# Side-chain changes in a minibinder against a phycobilisome core linker

The target was the allophycocyanin-associated 7.8 kDa linker polypeptide of the phycobilisome core from Synechocystis sp.

Target sequence: MRMFRITACVPSQTRIRTQRELQNTYFTKLVPYDNSFREQQRIMKMGGKIVKVELATGRPGTNAGLA

Starting binder sequence: SEDIALIVALIYRLAAVEPSPPIERASRFVAEASEDEVTRVFERVAREDPELMRELAREAREVAEDESSFERNRERIRRAMMRFAEKVLEIVNQ

In silico complex, binder last:
């Protein structure tokens, strides 16, 4: 199965925030091809930006929110 | 499909780093429309101009396989995406 590795950033400015959101959050997420379109849409609807999308094999994913 | 997801990624990326009216409008369309509607529009472009669709899919896949190719081929990618965005918008506006 082919996976995409999506690198994106989202702003953390909302009405109710925990203090743990320091600034724009960059993250990387492994997503199957079938889910990639929807995941990219979700990121864009949150006011985020797509930095890059890479082809990846089914390797263990990287958690969002950590550098 | 894989090609659609890769092309959409390229649209979003170009809209962020080198905005232009057709690419920005196409970006809003793919972000806001249903997946079925985006798929239908992209499939229609593929039927009406299969060479353009093949070129874009190739460019998007090359970038996904080699990130340095984005900057190396940026003008060519942008020109192809401009033509694609215009066709998408023509279909959407019918």
């Amino acid at each position: 199965m082919r996976m995409f590795r999506i690198t994106a950033c989202v702003p953390s400015q909302t009405r109710i925030r925990t203090q743990r959101e320091l600034q724009n959050t960059y993250f990387t997420k492994l997503v199957p091809y079938d889910n990639s379109f929807r995941e990219q849409q979700r990121i864009m609807k949150m006011g985020g930006k797509i930095v890059k999308v890479e082809l990846a094999t089914g390797r263990p994913g990287t958690n969002a929110g950590l550098a | 499909s894989e090609d659609i997801a890769l092309i959409v990624a390229l649209i979003y990326r170009l809209a962020a780093v080198e905005p232009s009216p057709p690419i920005e409008r196409a970006s809003r369309f793919v972000a806001e429309a249903s997946e079925d509607e985006v798929t239908r529009v992209f499939e229609r472009v593929a039927r009406e101009d299969p060479e353009l669709m093949r070129e874009l899919a190739r460019e998007a896949r090359e970038v996904a396989e080699d990130e340095s190719s984005f900057e190396r081929n940026r003008e060519r990618i942008r020109r192809a995406m401009m033509r694609f965005a215009e066709k998408v918008l023509e279909i959407v506006n019918q």

Every structure and every effect on binding described here was predicted by computation rather than measured.

## 1. Positions 2, 12 and 35

The first candidate carried valine in place of the binder's Glu2, leucine in place of Tyr12 and tryptophan in place of Glu35. Predicted affinity was essentially unchanged, and the starting design remained the current lead.

Val2 kept the glutamate's contact with target Tyr33 and also reached the target's Phe4 and its tail, Gly65 to Ala67. Leu12 and Trp35 met the same partners as their predecessors. However, binder Ala5 and Ala9 lost their backbone hydrogen bonds to target Gln40, which may have offset the added packing.

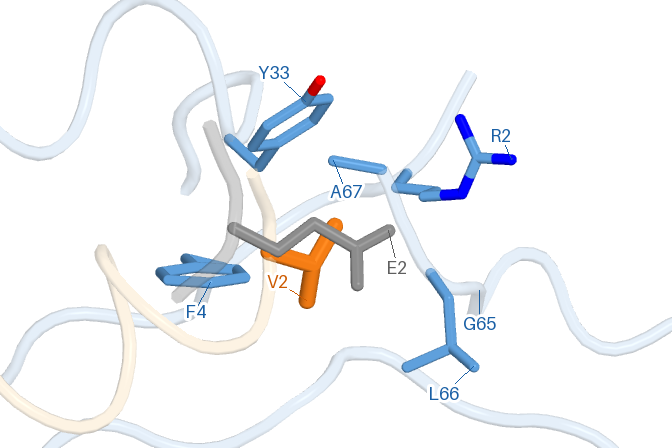
Valine (orange) in place of binder Glu2 (gray), with target Arg2, Phe4, Tyr33 and Gly65 to Ala67 in blue. Only one of the repeated predictions is pictured each time, with dashes for its possible hydrogen bonds; the text follows the consensus of the predictions, so the two can differ.

## 2. Positions 29 and 53

With tyrosine in place of Phe29 and alanine in place of Met53, the binder was slightly superior by the score and became the current lead.

Neither position touched the target consistently, before or after. The only new feature, binder Arg61 lying near the like-charged target Arg2, did not explain the gain.

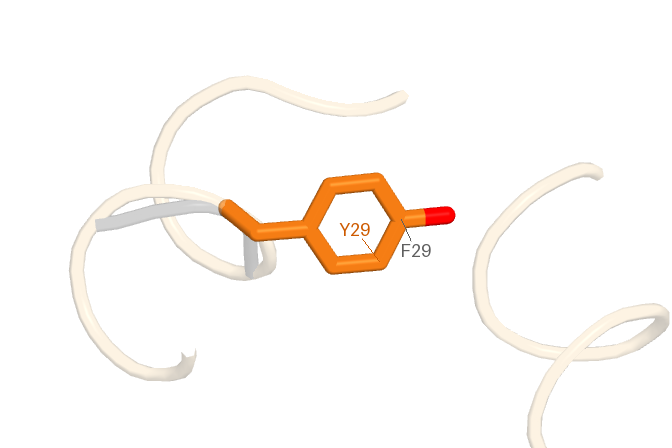
Tyrosine in place of binder Phe29, with no target residue near enough to draw.

## 3. Position 31

Aspartate in place of binder Ala31 decreased predicted affinity and was not kept.

The alanine's backbone had formed a hydrogen bond with target Gln41, whereas the aspartate only grazed that residue and nearby Met44. Losing the bond while bringing a carboxylate toward a nonpolar methionine probably cost more than was gained by a new contact between binder Val30 and target Phe37.

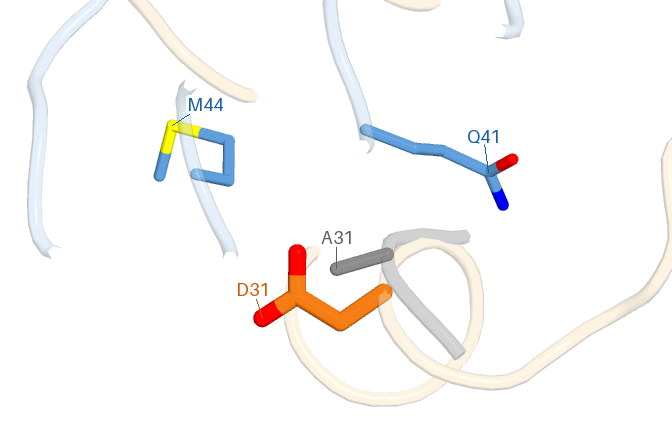
Aspartate in place of binder Ala31, beside target Gln41 and Met44.

## 4. Positions 8 and 33

A candidate with phenylalanine in place of Val8 and arginine in place of Ala33 was inferior by the score, so the current lead stood.

Phe8 still lay against target Phe37, and Arg33 preserved the backbone hydrogen bond to target Gln41. Along the binder's first helix, however, Glu2 left target Tyr33, and both Ala5 and Ala9 lost their bonds to target Gln40. The larger ring may have displaced this helix, although the two changes were not separated.

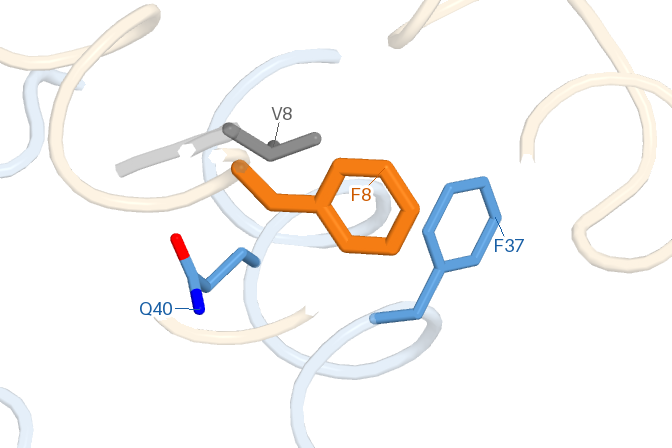
Phenylalanine in place of binder Val8, with target Phe37 and Gln40.

## 5. Position 23

Leucine in place of binder Ile23 increased predicted affinity, and the change was carried forward.

Neither side chain made lasting contact with the target, but binder Ile4 now rested against target Phe37. Leucine generally suits helices better than the beta-branched isoleucine does, so it may have helped indirectly by settling the second helix.

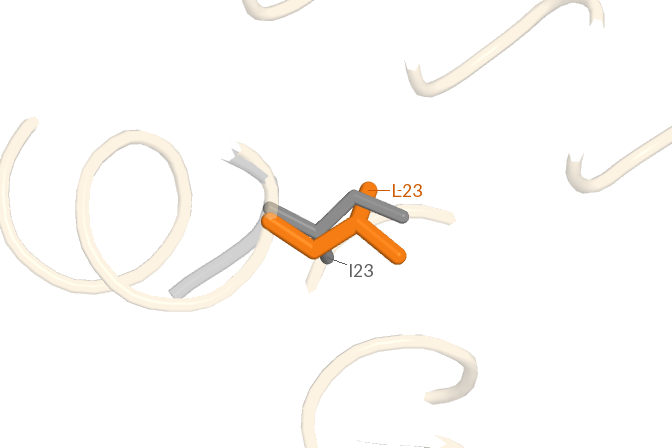
Leucine in place of binder Ile23, with no target residue within drawing range.

## 6. Positions 17, 80 and 85

Glycine in place of binder Val17, together with valine in place of both Ala80 and Ala85, gave a slight increase in predicted affinity. This candidate became the current lead.

Position 17 in the first helix and the other two in the fifth had no stable target partners in either design. The contacts therefore offered no explanation, and no single change could be credited.

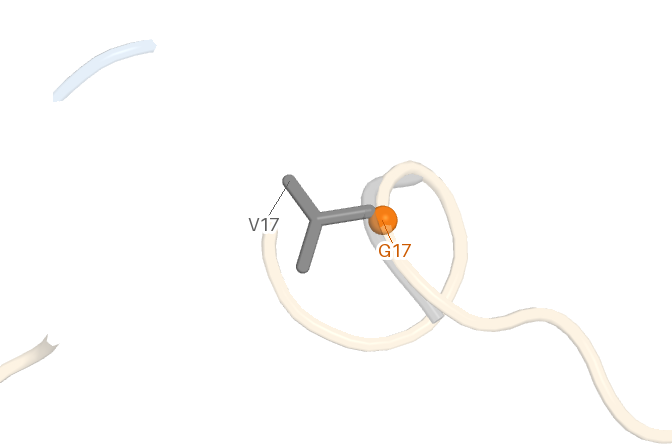
Glycine in place of binder Val17, too far from the target for any of its residues to appear.

## 7. Positions 1 and 8

Leucine in place of binder Ser1 was combined with phenylalanine in place of Val8. Predicted affinity decreased sharply, and both changes were discarded.

Position 1 stayed free of steady contact, and Phe8 met target Phe37 as valine had. Binder Ile4 lost its hold on that ring, and the salt bridge between binder Glu2 and target Arg2 disappeared. Both candidates containing Phe8 had thus shed first-helix contacts, suggesting crowding, although neither isolated the change.

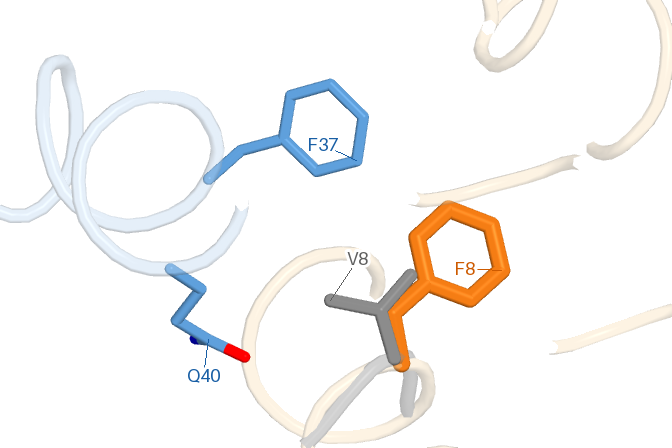
Phenylalanine in place of binder Val8, shown against target Phe37 and Gln40.

## 8. Position 31

Phenylalanine in place of binder Ala31 left predicted affinity about level and was not adopted.

Unlike aspartate, it kept the backbone hydrogen bond to target Gln41, and it added packing against the target's Met44 and Lys45. Binder Ile4 meanwhile parted from target Phe37. The site appeared to accommodate a large nonpolar group without net benefit.

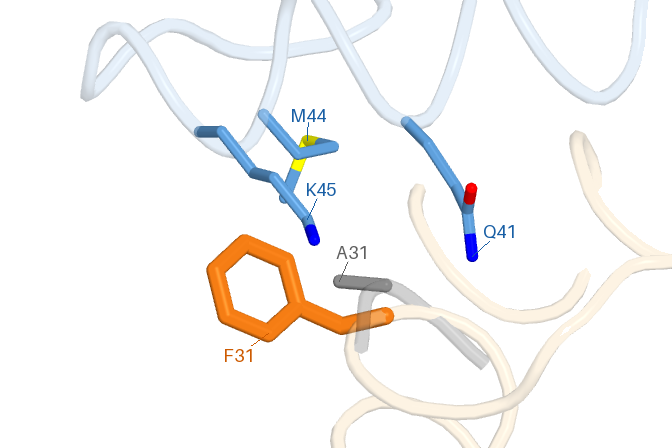
Phenylalanine in place of binder Ala31, with target Gln41, Met44 and Lys45.

## 9. Positions 30, 33 and 62

This candidate had isoleucine in place of Val30, threonine in place of Ala33 and arginine in place of Glu62. It was comparable by the score to the current lead, which was retained.

Ile30 and Thr33 maintained their hydrogen bonds to target Gln41, plausibly because these came from the backbone. Ile30 also reached target Phe37, while Arg62 found no regular partner. On the other side of the balance, binder Ala31 lost its bond to Gln41, and binder Glu2 lost contact with target Phe4.

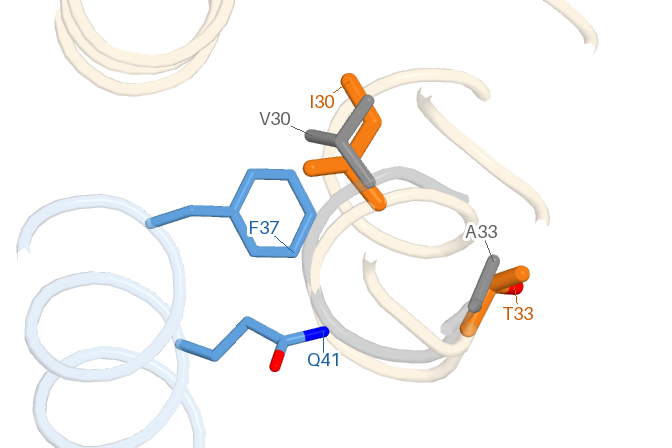
Isoleucine in place of binder Val30 and threonine in place of Ala33, near target Phe37 and Gln41.

## 10. Positions 17, 30 and 59

Valine was restored in place of binder Gly17, alongside leucine in place of both Val30 and Glu59. Predicted affinity probably decreased, and the candidate was set aside.

Leu30 kept the backbone bond to target Gln41, and the other two positions still lacked steady contacts. Binder Leu6 gained packing with target Leu55, and binder Glu65 formed a salt bridge with target Arg59. Against this, binder Ala5 lost its bond to target Gln40, and binder Arg13 left target Ile50. These mixed shifts pointed to no single cause.

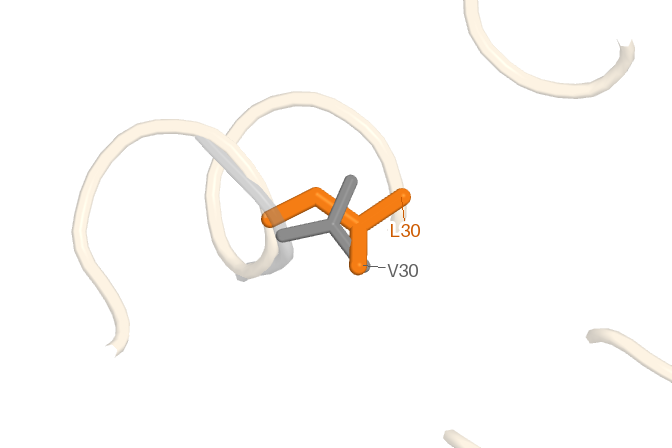
Leucine in place of binder Val30, with no target residue close enough to show.

## 11. Positions 13 and 64

Methionine in place of Arg13 and lysine in place of Ala64 made the binder far inferior by the score, and neither was kept.

In the current lead, Arg13 lay across the target strand from Ile50 to Lys52 and hydrogen-bonded to the backbone of Val51. Ala64 shared a backbone-to-backbone hydrogen bond with target Leu55. The candidate could not be placed reliably on the target, so its contacts were unknown. Methionine cannot donate arginine's side-chain hydrogen bond, and lysine might obstruct a close backbone approach, so either or both could have been responsible.

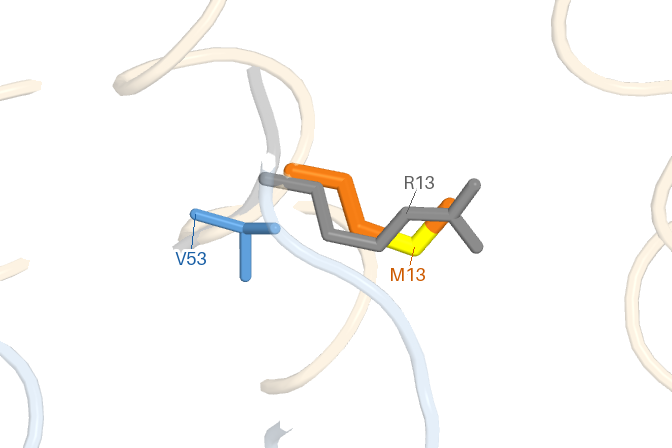
Methionine in place of binder Arg13, with target Val53 and the earlier binder superimposed on the new pose.

## 12. Positions 31 and 35

With valine in place of binder Ala31 and glycine in place of Glu35, predicted affinity hardly moved, and the current lead stayed.

Like phenylalanine before it, Val31 kept the bond to target Gln41 and touched the target's Met44 and Lys45. Gly35 gave up a salt bridge with target Arg38 and most of the contact with target Phe37. Either these mattered little, or gains such as a salt bridge from binder Glu65 to target Arg59 compensated.

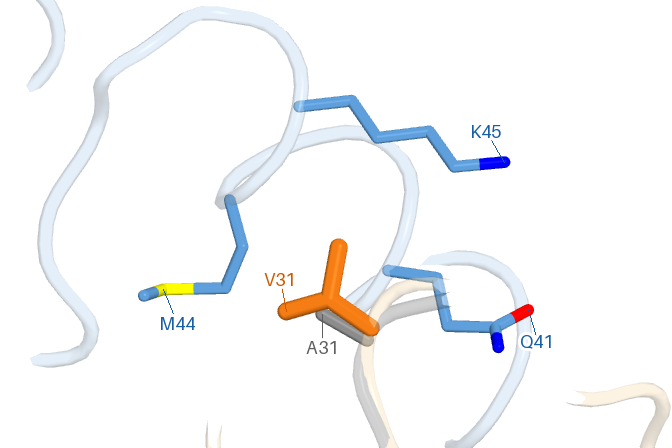
Valine in place of binder Ala31, next to target Gln41, Met44 and Lys45.

## 13. Positions 8, 12 and 67

The binder received asparagine in place of Val8, leucine in place of Tyr12 and tyrosine in place of Glu67. A large decrease in predicted affinity ruled the candidate out.

All three positions kept their target partners: Phe37 for Asn8; Gln40, Met44 and Ile50 for Leu12; and Lys52 for Tyr67. Elsewhere, binder Ile4, Ala5 and Arg13 each lost an interaction, although others formed. Because Leu12 had appeared in a neutral candidate, the polar asparagine against an aromatic ring was a plausible cause, but the other changes could not be excluded.

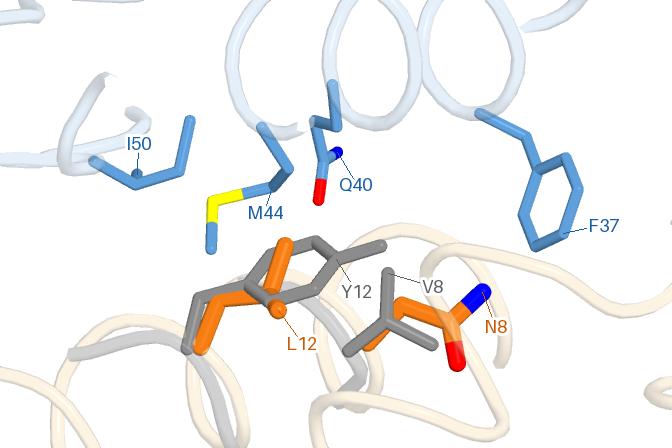
Leucine in place of binder Tyr12 and asparagine in place of Val8, with target Phe37, Gln40, Met44 and Ile50 and the earlier binder overlaid on the new pose.

## 14. Positions 4, 39 and 62

Phenylalanine in place of binder Ile4, arginine in place of Thr39 and alanine in place of Glu62 together increased predicted affinity, making this candidate the current lead.

The binder's new Phe4 packed against target Phe37, as isoleucine had, while positions 39 and 62 remained without persistent contacts. Pairing two aromatic rings may have improved the fit, though indirect effects from the other changes were also possible.

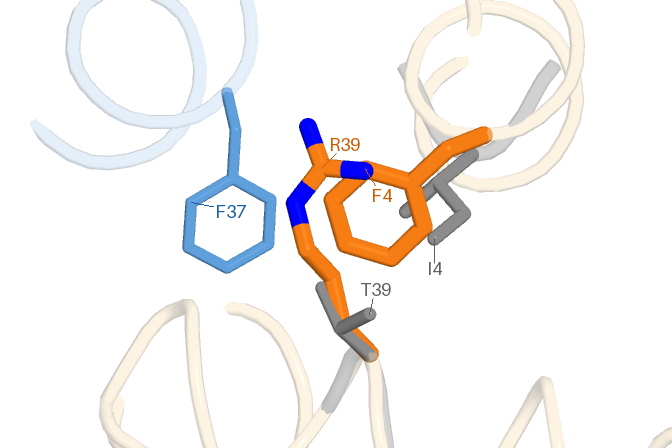
Phenylalanine in place of binder Ile4 and arginine in place of Thr39, with target Phe37.

## The resulting design and what the predictions favored

Candidate 14 was the best overall, far superior to the start by the score and with a confidently modelled interface. It had accumulated Phe4, Gly17, Leu23, Tyr29, Arg39, Ala53, Ala62, Val80 and Val85.

Final binder sequence: SEDFALIVALIYRLAAGEPSPPLERASRYVAEASEDEVRRVFERVAREDPELARELAREARAVAEDESSFERNRERIRRVMMRFVEKVLEIVNQ

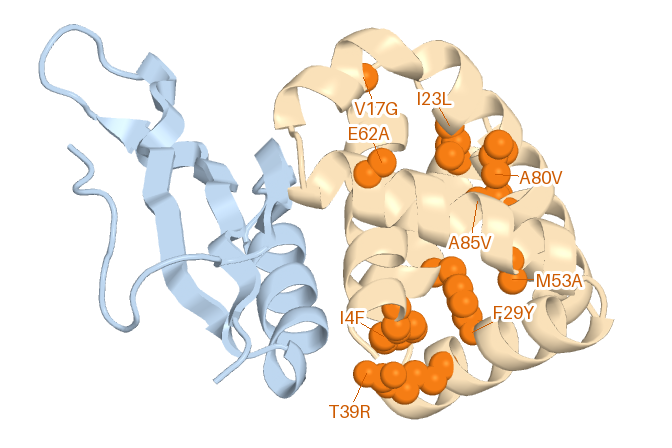
The final complex, with the target in pale blue, the binder in pale orange and side chains that differ from the start as orange spheres.

The predictions favored nonpolar packing around target Phe37, supplied by an aromatic ring at binder position 4 and compact valines at 8 and 38. The binder's small Ala5 and Ala9 made backbone hydrogen bonds to target Gln40, while its Tyr12 covered the target's Met44 and Ile50. Binder positions 30, 31 and 33 engaged target Gln41 through their backbones, and larger side chains there brought no clear advantage. Along the target's strands, the predictions favored keeping arginine at binder position 13 and alanine at 64, although these were tested only together.

The changes to avoid were aspartate at binder position 31, joint replacement of Arg13 and Ala64 and, on evidence from combined changes, a bulky or polar residue at position 8. Extra contacts alone often left predicted affinity unchanged, and most retained changes lay outside the interface. The favored design preserved its hydrogen bonds and close packing against the target while adjusting the supporting helices, most clearly with leucine at position 23.